Student: The target is the thiamine biosynthesis protein ThiS from Bacillaceae: MEVKINGQLVTVPDNVMTIDDLVHHFKLKNRTVMVEHNHIILRTNEHEKVTVANGDTIELVQFVGGG

The starting antibody Fv, numbered sequentially along each chain, is: VH: EVQLVQSGAEVKKPGSSVKVSCKASGGLHDDSGISWVRQAPGQGLEWMGVILHVFGRTNYAQKFQGRVTITADESTSTAYMELSSLRSEDTAVYYCARLDIYYGAIDSWGQGTLVTVSS VL: NFMLTQPHSVSESPGKTVTISCTRSSGSIGSIPVQWYQQRPGSAPTTVIYENSKRPSGVPDRFSGSIDSSSNSASLTISGLKTEDEADYYCQSFLGFSAVMVFGGGTKLTVL

Co-folded model of the target and the binder:
């Protein structure tokens, strides 16, 4: 499927079903990633519940947690 | 252990703007956001919006979309909420609150800033 | 969009138990976490329950939270009531999986 990630059109594998799958696909850790899905900021512990669909707009930012 | 210290009370005229500051004594944490909540006299809590400063992104309550701007300055560890086109019904105590974005819980509240809108 | 409905006021005697309800108008309350805040007169709110039933450090275990999926409601229960528990109490949840917050209307607890 095709999704817009950080302003770039990206083709992702068919086995990417959730935001959690997408974060893992980019070899990132969910706890250190903030996600905006279709202009809505997601709570970090809900990434596994949010479905990625063709044509979605997604912003991903990795951060370093203080502790 | 994080303390949120807000700017002092303000008296404003209708049609003007107000900018309330919220300084985090332990710094702005990368894994959190600053949420803004107001409370009109004798009324309940009303969510206004949130900023995740590391992300540079905001979400606003629909009621305030177009009138509210939330920003953050990492160098001073301070978040700001600006509300424009003030009306008498905007008279309220404005709170900042630190949102743990993982759990979705507020773990610290500022002391509140009274904004009075009167002619 | 949804609403969280709380009773306007509740009252109970010291030493007794009170329960404050929070009913969600649409969408499942059970899948979206509920927080509870205490606000004493003239003070900022403080968190007493998060993630439905968890207590922050320093909150006594006589404060408890629960979810009833059949009535689509959350409850804050305060046992062993003390006069210092007299406050306004707000429930809060989220719009879906987002960081967008929704507050209940608040409940004034009087300890007589």
């Amino acid at each position: 499927m095709e999704v817009k990630i950080n302003g770039q059109l990206v083709t992702v594998p068919d086995n990417v079903m959730t935001i959690d799958d997408l974060v893992h696909h980019f070899k990132l850790k969910n706890r250190t990633v903030m996600v905006e899905h279709n202009h809505i900021i997601l709570r970090t512990n809900e990434h596994e519940k949010v479905t990625v669909a063709n044509g979605d707009t997604i912003e991903l930012v990795q951060f370093v947690g203080g502790g | 252990e994080v303390q949120l210290v807000q700017s002092g009370a303000e008296v404003k005229k209708p049609g003007s703007s107000v900018k309330v500051s919220c300084k985090a004594s332990g710094g702005l944490h990368d894994d959190s956001g600053i949420s803004w909540v107001r409370q009109a006299p004798g009324q309940g809590l009303e969510w206004m919006g949130v900023i995740l400063h590391v992300f540079g992104r905001t979400n606003y309550a629909q009621k305030f979309q177009g009138r509210v701007t939330i920003t953050a300055d990492e160098s001073t560890s301070t978040a700001y909420m600006e509300l424009s086109s003030l009306r008498s019904e905007d008279t309220a105590v404005y709170y900042c609150a630190r949102l743990d974005i993982y759990y979705g819980a507020i773990d610290s509240w500022g002391q509140g800033t009274l904004v009075t809108v009167s002619s | 969009n949804f609403m969280l409905t709380q009773p306007h006021s509740v009252s109970e005697s010291p030493g007794k138990t009170v329960t404050i309800s929070c009913t969600r108008s649409s969408g499942s309350i059970g899948s979206i976490p509920v927080q509870w805040y205490q606000q004493r007169p003239g003070s900022a709110p403080t968190t007493v329950i998060y993630e439905n039933s968890k207590r922050p450090s320093g909150v006594p275990d006589r404060f408890s939270g629960s979810i009833d999926s059949s009535s689509n409601s959350a409850s804050l229960t305060i046992s062993g009531l003390k006069t210092e528990d007299e406050a306004d109490y707000y429930c809060q949840s989220f719009l879906g999986f987002s960081a967008v917050m929704v507050f209940g209307g608040g409940t004034k607890l009087t300890v007589l």

Tutor: All structures and outcomes here are computed predictions rather than measurements, so real binding may differ.

Student: Is the variant with heavy-chain F to L at position 55 and light-chain S to K at position 98 a stronger binder than the start?

Tutor: No, it is predicted to be far weaker. Originally, heavy-chain F55 rests against target M34, E36 and V61, and the light-chain S98 backbone hydrogen-bonds to target R43. The variant has no reliable pose, and neither change can be blamed alone. The start remains the baseline.

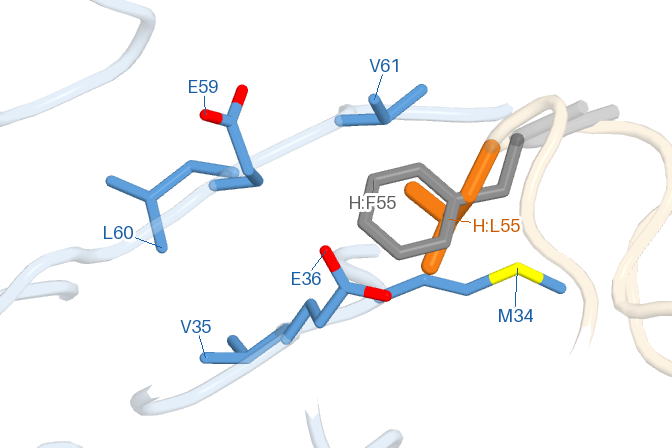
Heavy-chain F to L at position 55 is overlaid on the earlier pose, old side chain gray and new orange, with target residues including M34, E36 and V61 blue. Each close-up shows one of several predicted models, with close polar atoms joined by dashes; only those that persist from model to model count as bonds in the text.

Student: With heavy-chain V to I at position 54 and R to K at position 57, does the binder hold on differently?

Tutor: Yes, it is expected to hold better, and this becomes the baseline. Lysine keeps arginine's salt bridge to target E36, loses the one to E59 while still touching it, and adds I41. Isoleucine only grazes target F63, where valine packed, and heavy-chain F55 gains target L60. Either change could be responsible.

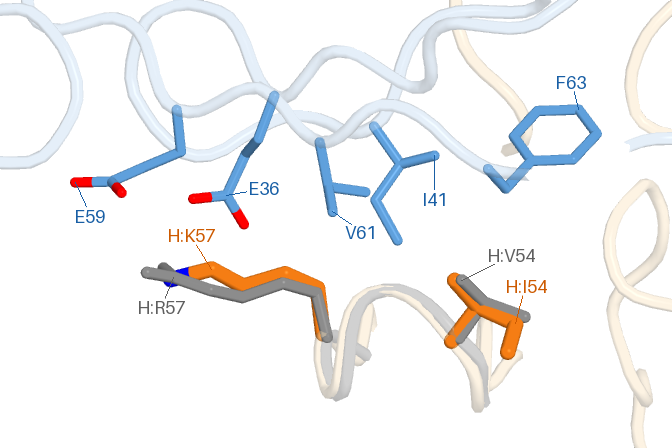
Heavy-chain V to I at position 54 and R to K at position 57 appear with target E36, I41, E59 and F63.

Student: Would reverting heavy-chain K to R at position 57 give a firmer hold?

Tutor: No, the predicted hold is less firm. Arginine still bridges to target E36 but packs against M34 instead of E36, I41 and E59. Although heavy-chain I54 gains target F63, the smaller lysine seems to fit better, and it stays.

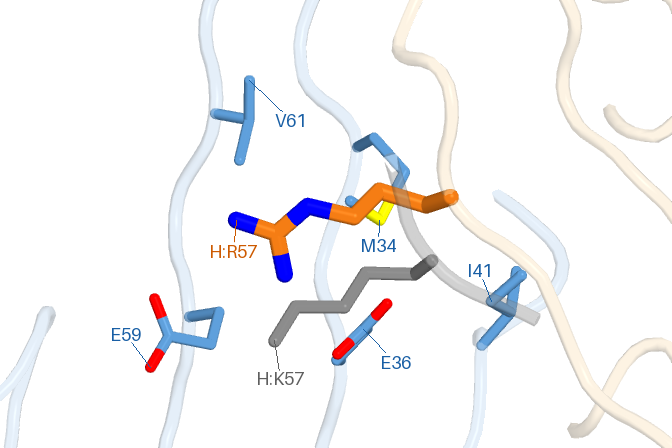
Heavy-chain K to R at position 57 appears with target M34, E36, I41 and E59.

Student: Would heavy-chain L to I at position 52 and N to G at position 59 alter binding?

Tutor: Yes, modelled binding is much weaker, with no dependable pose. In the baseline, leucine lies against target M34 and I41, and asparagine hydrogen-bonds to the backbone of target H39 and I41. Glycine cannot supply those side-chain bonds, though isoleucine's different branching may also matter.

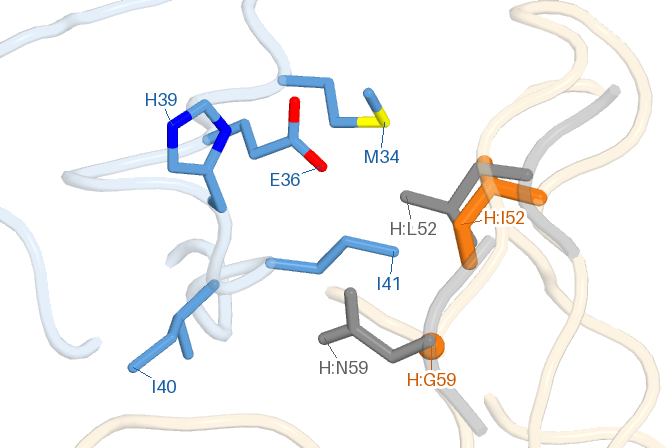
Heavy-chain L to I at position 52 and N to G at position 59 appear with target M34, H39 and I41.

Student: What would you expect from heavy-chain F to L at position 55 alone?

Tutor: Probably stronger binding, so it joins the baseline. Leucine keeps target M34, V35, L60 and V61 while giving up the acidic E36 and E59. Heavy-chain I54 gains target V61 and F63, and heavy-chain I101 gains target M34, so a smaller side chain may let its neighbours settle closer. This casts suspicion on light-chain K98 in the first variant, although the baseline differs.

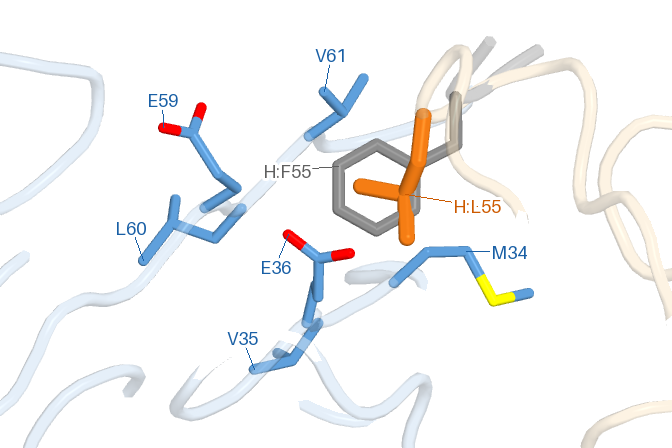
Heavy-chain F to L at position 55 appears with target M34, V35, L60 and V61.

Student: Does light-chain G to L at position 96 make a stronger binder?

Tutor: No, a far weaker one is predicted, and its placement is uncertain. The glycine backbone hydrogen-bonds to target R43. Leucine may crowd that spot or distort the loop.

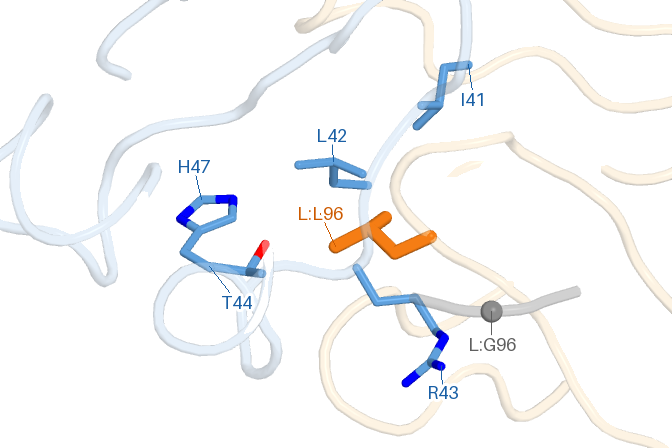
Light-chain G to L at position 96 is overlaid on the earlier pose near target L42, R43 and T44.

Student: If we swap heavy-chain Y to Q at position 102, does the hold differ?

Tutor: Yes, the computed hold loosens. Glutamine keeps target R31 and N45, including the backbone bond to N45, but loses T44. Light-chain E51 also loses its hydrogen bond to target N45. The broad ring probably supports this patch better.

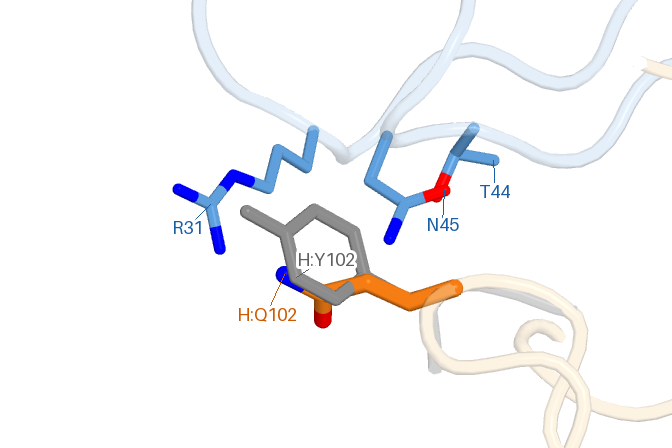
Heavy-chain Y to Q at position 102 appears with target R31, T44 and N45.

Student: Would light-chain V to I at position 100 grip more firmly?

Tutor: Yes, more firmly in the prediction, and the baseline now includes it. Valine makes no steady target contact, whereas isoleucine just brushes target I40. The extra carbon may help fill a gap, though so light a touch is an incomplete explanation.

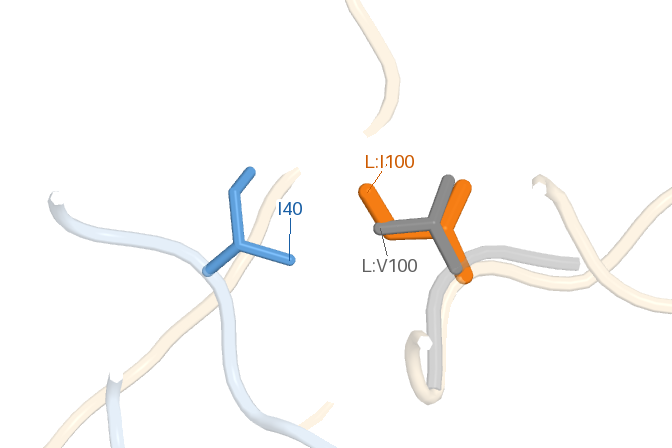
Light-chain V to I at position 100 appears with target I40.

Student: Would heavy-chain V to K at position 50 bind any differently?

Tutor: Yes, far more weakly by prediction, with no trustworthy pose. Valine sits at the very edge of target I41. A long, charged side chain is probably hard to accommodate beside that hydrophobic residue.

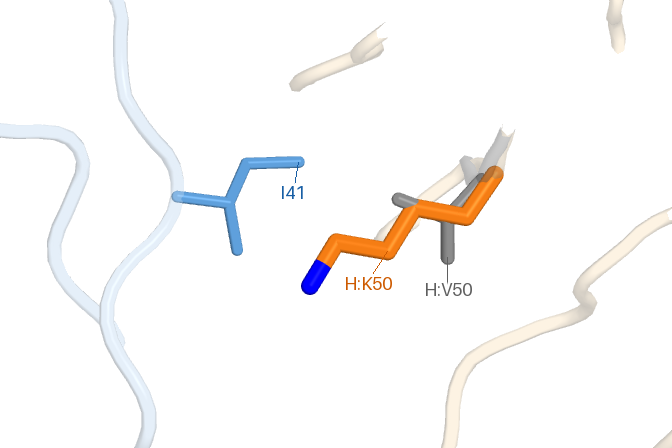
Heavy-chain V to K at position 50 is overlaid on the earlier pose near target I41.

Student: What should heavy-chain K to N at position 57 do?

Tutor: It is expected to weaken binding greatly. Asparagine has no lasting target contact, so the salt bridge to target E36 and the packing against I41 and E59 disappear. The position seems to need both reach and positive charge.

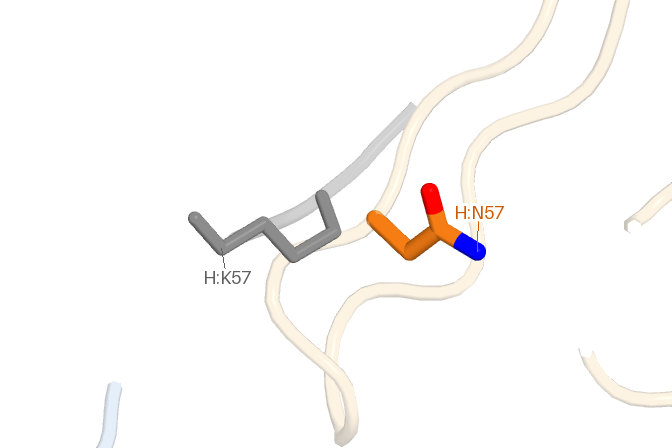
Heavy-chain K to N at position 57 is shown with the old binder overlaid on the new pose and no target residue close enough to draw.

Student: Is the variant with heavy-chain Y to D at position 102 and light-chain F to Y at position 94 stronger?

Tutor: No, it is modelled as far weaker. Aspartate hydrogen-bonds to target T44 and N45 but loses the ring's packing. Bonds from heavy-chain Y103 to target R31 and light-chain E51 to target N45 also go. Light-chain position 94 meets target R43 with either ring, which makes aspartate the likelier cause without proving it.

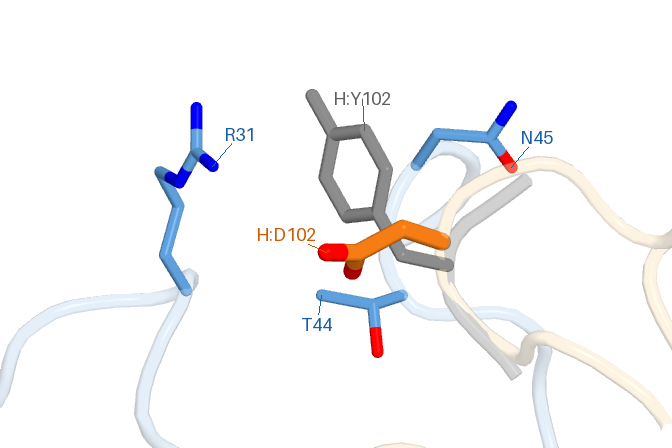
Heavy-chain Y to D at position 102 appears with target R31, T44 and N45.

Student: With heavy-chain V to A at position 50 and I to W at position 54, does the hold shift?

Tutor: Yes, the predicted hold drops sharply. Alanine loses the faint touch on target I41, and tryptophan merely skims F63, where isoleucine covers M34, V61 and F63. Heavy-chain L55 and K57 lose some packing too. Tryptophan's bulk may displace the loop, but the changes are not separated.

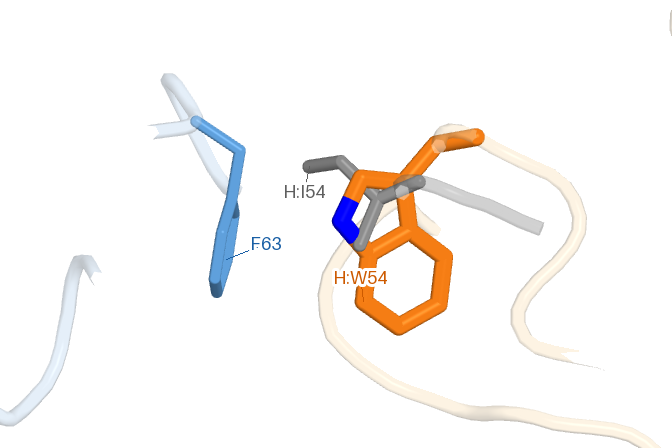
Heavy-chain I to W at position 54 appears near target F63, with the old binder overlaid on the new pose.

Student: Would heavy-chain N to Y at position 59 and light-chain F to Y at position 97 hold more firmly?

Tutor: No, much less firmly, as computed. Light-chain Y97 keeps phenylalanine's contacts. Heavy-chain Y59 trades the bonds to the target's H39 and I41 backbone for one to E36, while heavy-chain L55 leaves target V35 and L60 and gains I41. That rearrangement points tentatively to position 59.

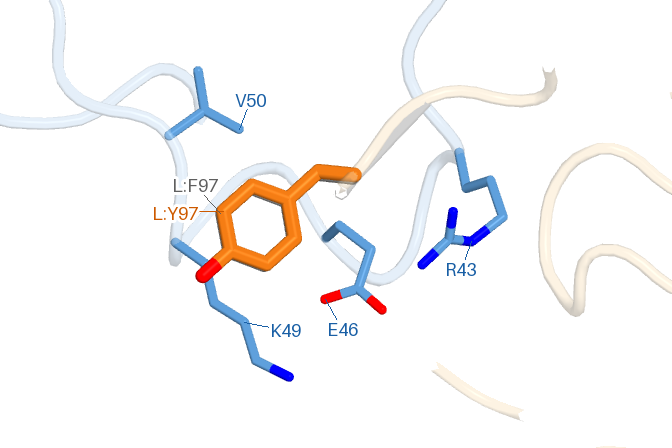
Light-chain F to Y at position 97 appears with target R43, E46, K49 and V50.

Student: Would light-chain F to K at position 97 leave binding any different?

Tutor: Yes, it is predicted to be much weaker, with no settled pose. Phenylalanine lies against target E46, K49 and V50 and bonds backbone to backbone with R43. Lysine lacks that flat hydrophobic face and may be repelled by target K49.

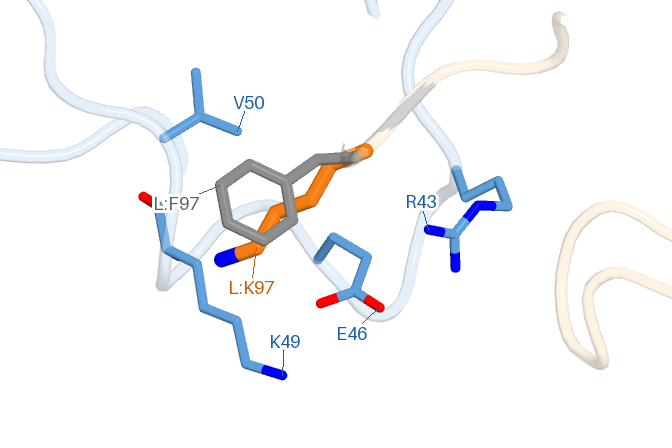
Light-chain F to K at position 97 is overlaid on the earlier pose near target E46, K49 and V50.

Student: What do you expect of light-chain F to T at position 97?

Tutor: Probably much weaker binding. Threonine retains the backbone bond to target R43 and touches E46 and V50, but misses K49. The backbone bond is apparently not enough without the ring's larger surface.

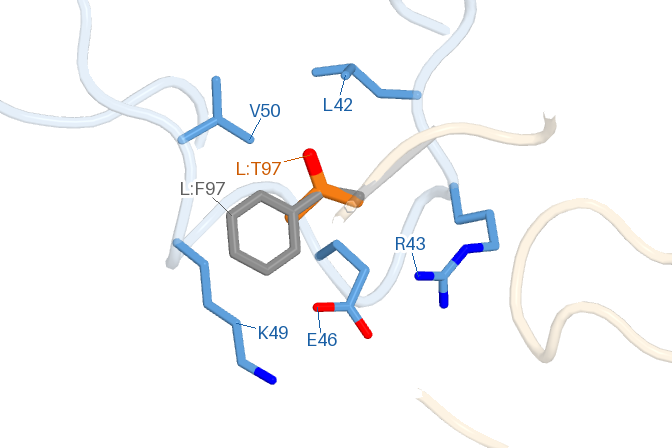
Light-chain F to T at position 97 appears with target R43, E46, K49 and V50.

Student: Do heavy-chain D to I at position 30 and light-chain P to W at position 33 make a stronger binder?

Tutor: No, the prediction is far weaker. In the baseline, aspartate touches target F63 and proline rests on target R43. The variant cannot be placed reliably, so contacts do not reveal the cause.

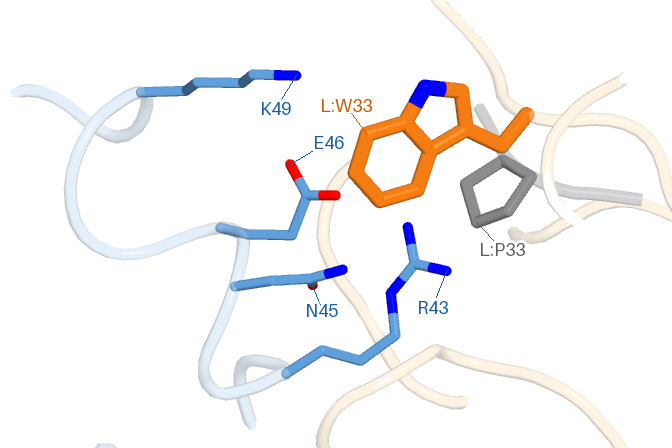
Light-chain P to W at position 33 appears with target R43, N45, E46 and K49.

Student: If we swap heavy-chain L to W at position 55, does it hold differently?

Tutor: Yes, it is expected to lose some hold. Tryptophan keeps leucine's partners and, like phenylalanine, reaches target E36 and E59. Light-chain I100 gains packing on target I40, but heavy-chain I54, I101 and Y103 lose target V61, M34 and R31 respectively. A large ring here seems to cost its neighbours their contacts.

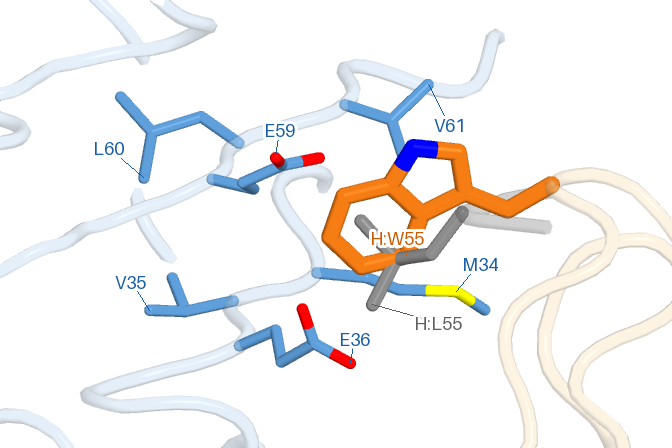
Heavy-chain L to W at position 55 appears with target M34, E36, E59 and V61.

Student: Which design ranks best overall?

Tutor: The one carrying heavy-chain V to I at position 54, F to L at position 55 and R to K at position 57, plus light-chain V to I at position 100. It is predicted to bind far better than the start, with a confidently modelled interface: VH: EVQLVQSGAEVKKPGSSVKVSCKASGGLHDDSGISWVRQAPGQGLEWMGVILHILGKTNYAQKFQGRVTITADESTSTAYMELSSLRSEDTAVYYCARLDIYYGAIDSWGQGTLVTVSS VL: NFMLTQPHSVSESPGKTVTISCTRSSGSIGSIPVQWYQQRPGSAPTTVIYENSKRPSGVPDRFSGSIDSSSNSASLTISGLKTEDEADYYCQSFLGFSAIMVFGGGTKLTVL

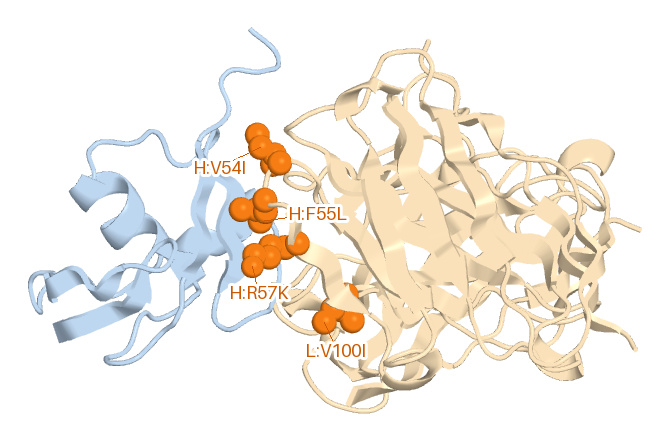
The whole complex shows the target pale blue and the binder pale orange, with side chains that differ from the start as orange spheres.

Student: What does this target want from a binder?

Tutor: The predictions favor medium-sized aliphatic side chains at heavy-chain positions 54 and 55, against target M34, V35, L60, V61 and F63. They prefer lysine over arginine or asparagine at heavy-chain 57, facing target E36, and isoleucine over valine at light-chain 100. Aromatic rings suit heavy-chain 102, over target R31, T44 and N45, and light-chain 97, over target E46, K49 and V50.

They also favor preserving the hydrogen bonds along target H39 to R43, with glycine at light-chain 96 and, judging only from paired changes, asparagine at heavy-chain 59. They argue against lysine at heavy-chain 50 or light-chain 97, and against large rings at heavy-chain 55, where touching more of the target comes with weaker predicted binding.